# Fitting a minibinder to a cAMP-binding protein

How can one small protein cover greasy helices, acidic strands and an arginine-bearing loop at once? Nonpolar surfaces call for side chains of matching shape, while charged groups need partners or access to water. This is the problem posed by a site on the cAMP-binding protein-catabolite gene activator and regulatory subunit of cAMP-dependent protein kinase from Rhodospirillales.

The target sequence, which may be one domain of the protein: MNEISAPLAPLPKVGEPKMEKLAVAAGAVLFRQGEPGDAAYILEKGKVMIYQQVESQRVELDTIRPGEIFGEMAVIDSSERMATAIAATDCSVTRVPQAIFNRKLEATDKFVRALVNMFIKNIRTSHRIFVRRPRSFRDNIKLIRHFAFNIHRYANLMDDRPLANDIQAALDKVEKAVAELAEIGNRAKDKRHDHIVEEGDAHNVGLKTVMGTDGHRKL

The starting binder, with 67 residues and three helices: MTKLERTIQELAEALSRFQRRLADGGADYDELARMHRKALRLNRKLFRVIFPAAGDEELREIWAPFE

Predicted complex (target, then binder):
């Protein structure tokens, strides 16, 4: 009766978890980025594409092939789906409810379980940094302006006002050059998609990658 | 020695390399994308080694106590 073609359906019965074999049509979504992870999936036949929407852009991450488990990270750490899974072809999958998956994991050696949790945490952290990494010409312009803004802030806080004024004058030259680069870049055909979608995001990506600074520096 | 141990070692090494290159301001996007995909694929391989549930028959044997 029920075919999964959109966000994950609820478990059929509360307190009675069952693995379920499903046929999924090409183009159907198995789960969406940001949804709670209530099941993992095993791909039996077909192909599943994994992507993440970052603001106005789609970042294609990978393709799932038969025999692979996917969607497991959100199930293991009870977090949101990191990405959207969509059937690239007609697929056959086995849905493994969270309770079943986690019971099996808990029966595994404690050291292996600790390593799995560590790897998932590290993958999620690295993934967040990667998907917001500057990619396009416009992203790199935003990043240059971000660092120039940080230097501007330091100059505003300096007691040595003549030196601060010299810094501001130099930053004005930097902005003039950056604006020229931005205009030149607008004439170029850039096949790469932007990853930085907000000025605040550019700040966070650069600082977190290098310094991890936003809240920590004031404390 | 074991497939599990080798897979753990491969994933740890791949993730360490990816994290190091990710922190490097000079790494290009395509290199990082390849490393990211490698880490994701090795993580899925690790789960397949821990839970060898390929195909229905293997699933029934491994998961039957939980059904």

All structures here are predictions, and every effect on binding comes from a calculation on the interface rather than from an experiment. Each trial mutates the incumbent, the best design so far, and is compared with it. Mutations carry forward only when the variant becomes the new incumbent.

## The acidic strands and the neighbouring helix

Problem: In the binder's second helix, R41 forms a salt bridge with target D62 but also lies near the positive target R65. What does R41->M do?

Solution: The variant is about as likely to bind, by the model. Methionine only grazes D62, so losing an attraction may offset relief from a repulsion.

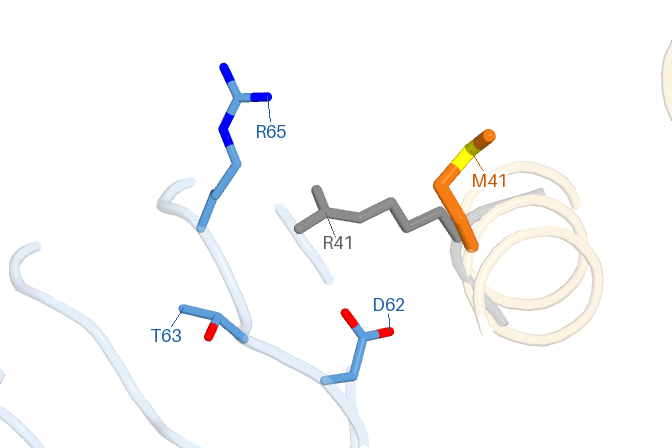
R41->M beside target D62, T63 and R65, with the old side chain gray, the new one orange and target residues blue. Each close-up shows one of several predicted models, with close polar atoms joined by dashes; the text goes by what most predictions agree on, which may be fewer bonds.

Problem: F18, in the binder's first helix, rests against target S126 and F130. How does adding a hydroxyl through F18->Y fare?

Solution: The model finds little difference. Tyrosine keeps the contact with S126 and loses F130, suggesting that this ring need not touch both.

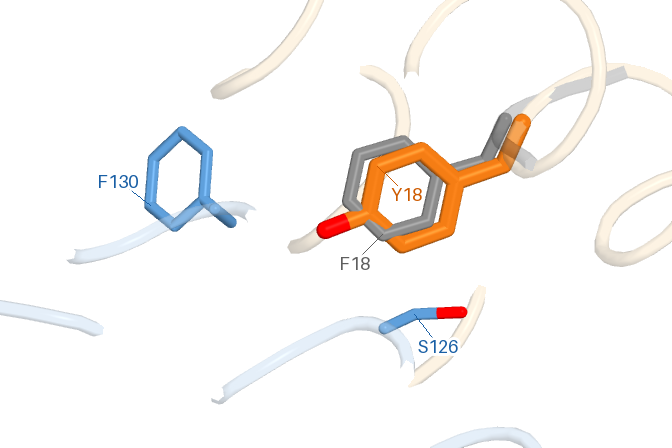
F18->Y with target S126 and F130.

Problem: On the same binder helix, L15 lies against target F119 and I123. What follows from L15->F?

Solution: Binding becomes less likely, by the model. Phenylalanine cannot be placed with confidence, so crowding by its larger, rigid ring is only a guess.

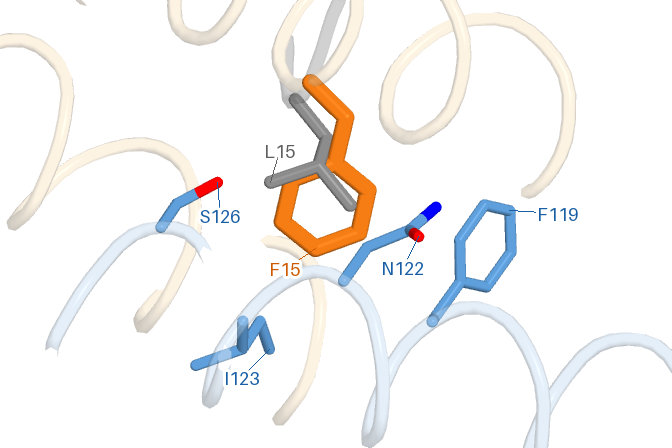
L15->F with target F119, N122, I123 and S126.

## The flanks and the strands between them

Problem: Binder E10, in the first helix, has no lasting target contact. Y29, in the second, touches target F130, R135 and H195, hydrogen-bonding to the histidine. What comes of E10->Q/Y29->W?

Solution: This variant is more likely to bind, by the model, and becomes the incumbent. Q10 still has no steady partner, while W29 keeps the tyrosine's neighbours, adds target R133 and loses the hydrogen bond. Either the broader ring or the removal of a negative charge could contribute, and this trial cannot separate them.

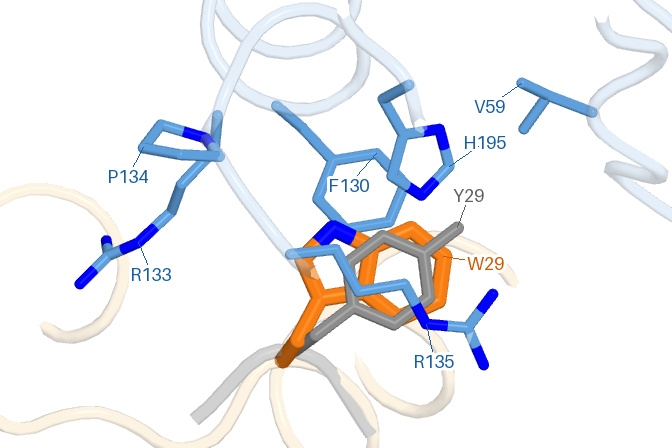
Y29->W with target V59, F130, R133, P134, R135 and H195.

Problem: W63, in the binder's third helix, touches target I100 in this incumbent. How does W63->F compare?

Solution: The predicted chance of binding hardly moves. Phenylalanine meets target I42 instead, and binder D56 gains a salt bridge to target K104 as other third-helix contacts disappear. These changes may balance out.

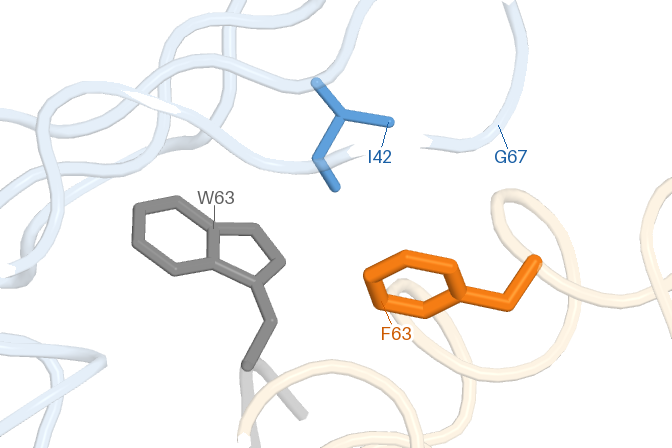
W63->F near target I42 and G67, with the old binder laid onto the new pose.

Problem: R44, in the binder's second helix, forms salt bridges with target D62 and E68 and leans on target I64 and F70. What is the effect of R44->Y?

Solution: By the model, the variant is far less likely to bind. Tyrosine still touches I64 and F70 and reaches target E72, but both salt bridges vanish. A neutral ring probably cannot replace a positive charge in this acidic patch.

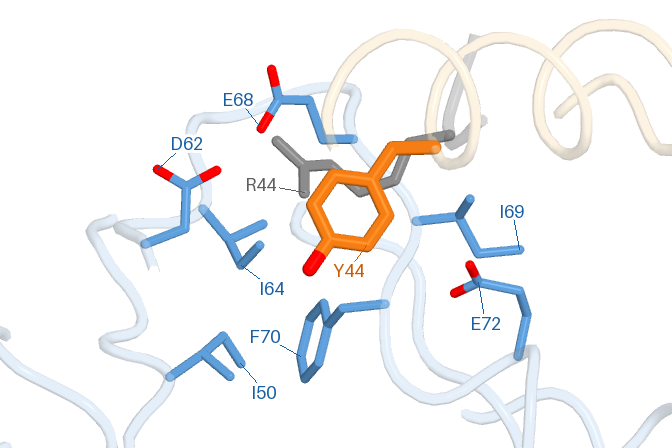
R44->Y with target I50, D62, I64, E68, I69, F70 and E72.

## Along the binder's second helix

Problem: Binder A39 only just reaches target I123. What happens with A39->V?

Solution: The model makes binding more likely, and the mutation joins the incumbent. Valine settles against I123, plausibly filling a nonpolar gap with its branched side chain. Binder Q19 also gains a hydrogen bond to target N122.

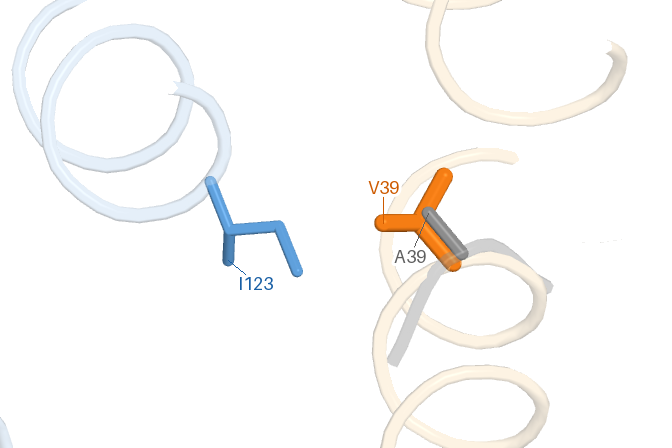
A39->V with target I123.

Problem: Binder W29 lies against target F130, R133, R135 and H195. Where does W29->N leave the design?

Solution: It is about as likely to bind, by the model, so W29 stays. Asparagine hydrogen-bonds to R133 and the backbone of target P134, while the binder's backbone bonds to R133 rearrange. Polar contacts apparently can stand in for the ring.

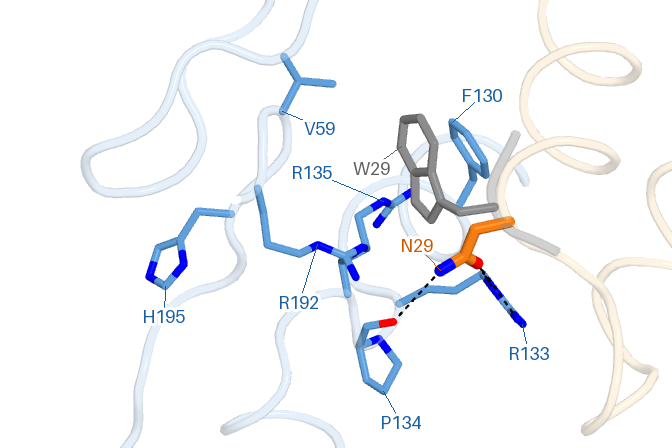
W29->N amid target residues including F130, R133, P134 and R135.

Problem: Binder I50 sits against target V112. What does I50->A change?

Solution: Binding is more likely, by the model, and this variant takes over as incumbent. Alanine merely brushes target T108 and V112, but binder F51 and A54 now rest on T108. A smaller side chain may let this end of the helix sit closer.

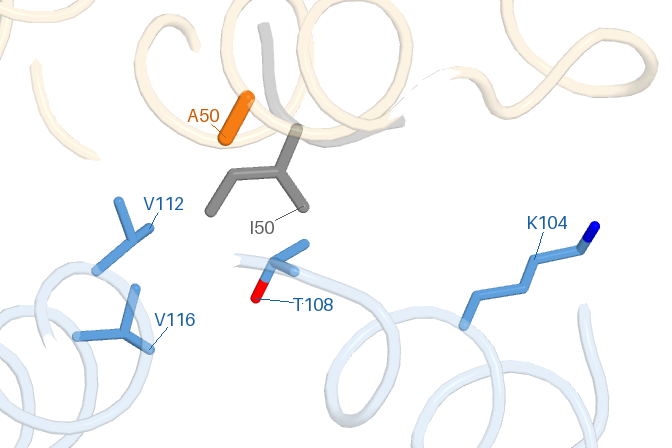
I50->A with target K104, T108, V112 and V116.

## The third helix and the outer aromatic contacts

Problem: L59, in the binder's third helix, contacts target M19 and K104. How does L59->W fare?

Solution: The model rates it less likely to bind. Tryptophan adds target I42 and V96 as neighbours, but binder A54 leaves target T108, and binder D56 and E58 lose interactions with K104. The bulky ring may disturb more useful contacts than it creates.

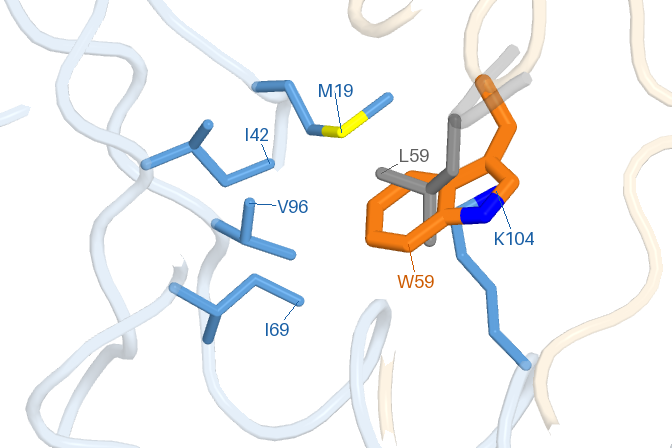
L59->W with target M19, I42, I69, V96 and K104.

Problem: Binder W29 now touches target V59, F130, R133 and R135. What happens when W29->Y restores the starting residue?

Solution: The modelled likelihood of binding holds level, and the incumbent stands. Tyrosine retains only F130 and R135. Tryptophan's extra reach thus seems dispensable here, which cautions against crediting it alone for the earlier gain from E10->Q/Y29->W.

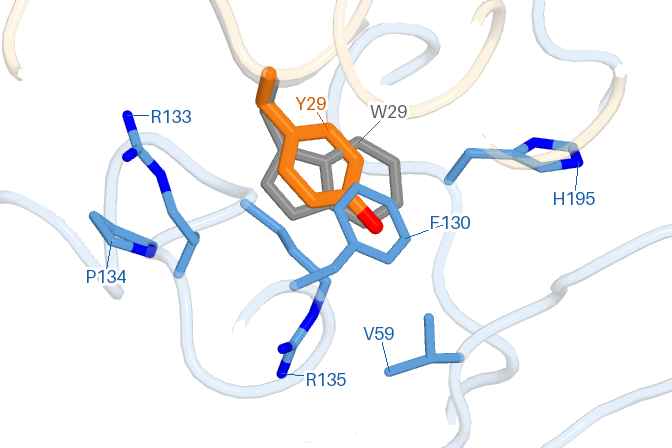
W29->Y with target V59, F130, R133, P134, R135 and H195.

Problem: Binder F18 contacts target S126 and F130, while binder W63 rests on target I42 and G67 and hydrogen-bonds to the glycine's backbone. What results from F18->I/W63->M?

Solution: The pair is much less likely to bind, by the model. I18 scarcely reaches S126, M63 keeps only I42, and binder Q19 loses its hydrogen bonds to target N122 and S126. Since each position tolerates another aromatic residue in earlier trials, losing a ring may be the cost, though neither mutation can be singled out.

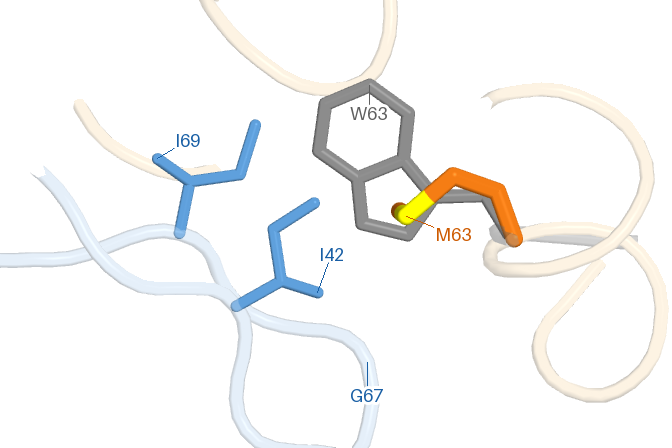
W63->M with target I42, G67 and I69.

## The second helix and its charged neighbours

Problem: Binder R44 pairs with target D62 and E68 and lies along target I64, I69 and F70. Binder L46 touches target F119. What does R44->Y/L46->W do?

Solution: The modelled chance of binding falls steeply. Y44 touches I64 and I69 without the salt bridges, while W46 spreads over target L115, V116 and F119. Given the result for R44->Y alone, the missing arginine could explain the fall, and the tryptophan's own effect remains unknown.

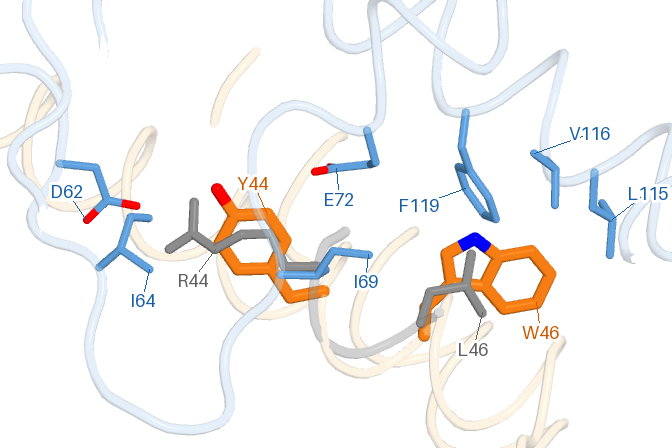
R44->Y/L46->W with target D62, I64, I69, E72, L115, V116 and F119.

Problem: Binder R48 makes only glancing contact with target G67. How does R48->A compare?

Solution: It is far less likely to bind, by the model. Alanine has no steady target contact, and so small a change in contacts does not explain the result. Longer-range attraction between the arginine and the acidic strands is one possibility.

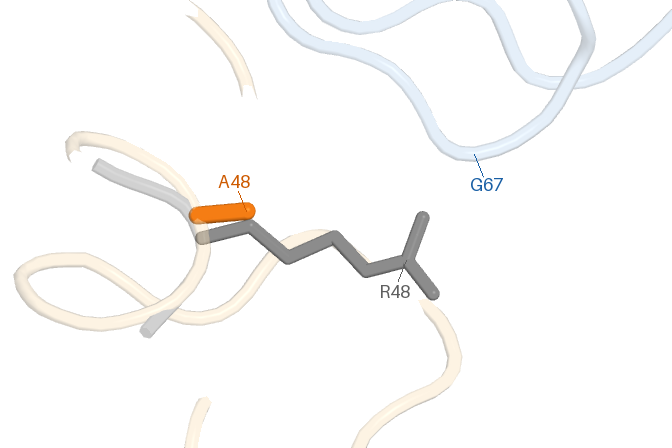
R48->A with target G67.

Problem: Binder W29 meets target V59, F130, R133 and R135, while binder H36 touches F130 and hydrogen-bonds to target H127. What follows from W29->R/H36->R?

Solution: The model sees no clear change in the chance of binding. R29 lies near the like-charged R135, but its backbone hydrogen-bonds to target D139. R36 preserves the histidine's contacts and adds a hydrogen bond to the backbone of target L61. Gains and penalties may cancel.

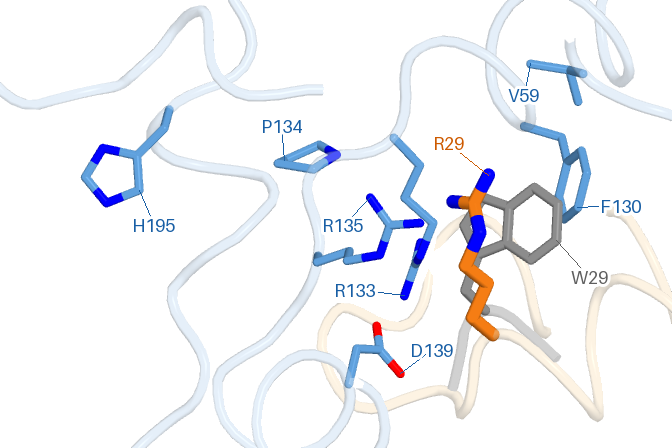
W29->R amid target residues including F130, R133, R135 and D139.

## The turn between the second and third helices

Problem: A54, at the end of the binder's second helix, sits on target T108. What is the effect of A54->V?

Solution: Binding becomes much less likely, by the model. Valine still touches T108, but binder E58 loses its salt bridge to target K104. The branched side chain may be too bulky for this close approach, or may suit the helix end poorly.

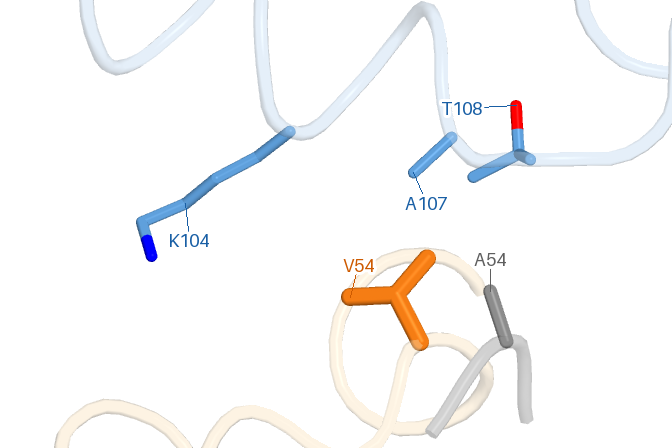
A54->V with target K104, A107 and T108.

Problem: In the binder's adjoining loop, D56 lies against target K104 and forms a salt bridge with it. What comes of D56->Q?

Solution: By the model, this variant is less likely to bind. Glutamine touches K104 and hydrogen-bonds to its backbone, while binder F51 loses contact with that lysine. A longer, neutral side chain seems a poor substitute for the compact acid.

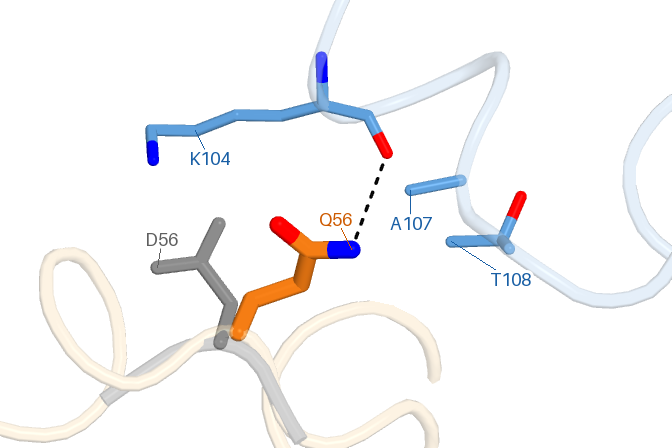
D56->Q with target K104, A107 and T108.

Problem: D56->E lengthens the binder's acid beside target K104 by one methylene group. How does it fare?

Solution: The model again finds binding less likely. Glutamate makes no steady target contact despite keeping the charge, which suggests that side-chain length matters here.

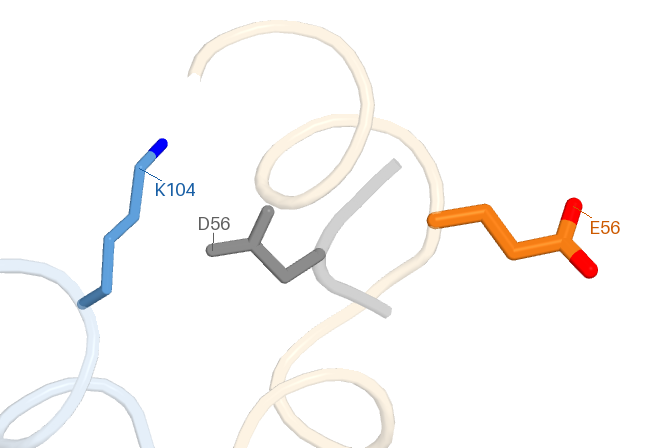
D56->E with target K104.

## The whole interface

The best design overall carries E10->Q/Y29->W/A39->V/I50->A. By the model, it is far more likely to bind than the starting binder, and its interface is predicted with confidence.

Its sequence: MTKLERTIQQLAEALSRFQRRLADGGADWDELARMHRKVLRLNRKLFRVAFPAAGDEELREIWAPFE

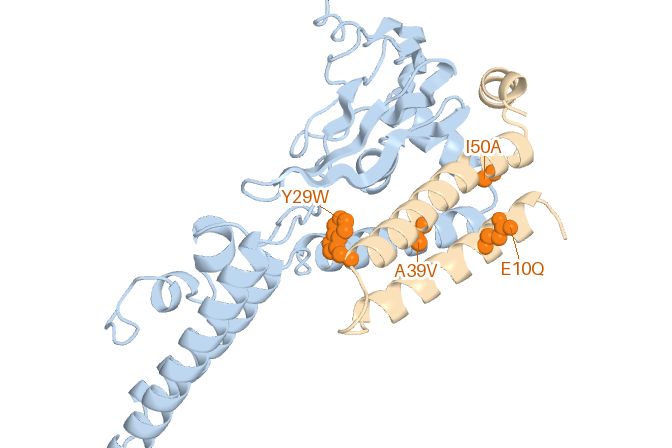
The final complex, with the target pale blue, the binder pale orange and the side chains that differ from the start as orange spheres.

What does this target want from a binder? The predictions favor a nonpolar face fitted to its helices: binder I8, L11, A12 and L46 around target F119, binder F47 and F51 against target F101, and binder F18, L22 and L32 around target F130. Most of these positions are supported by modelled contacts alone. Size needs choosing locally, with valine favored at binder position 39, alanine at 50 and 54, and leucine over the larger aromatics tried at 15 and 59.

Among polar residues, the predictions favor binder R44 facing target D62 and E68, the short acid D56 facing target K104, and binder R48, whose role is unexplained. Binder position 29 accepts varied chemistry, and 41 tolerates methionine. The changes to avoid, by the model, are removing the arginine at 44 or 48, lengthening the side chain at 56, dropping the rings at 18 and 63 together, and adding bulk at 15, 54 or 59.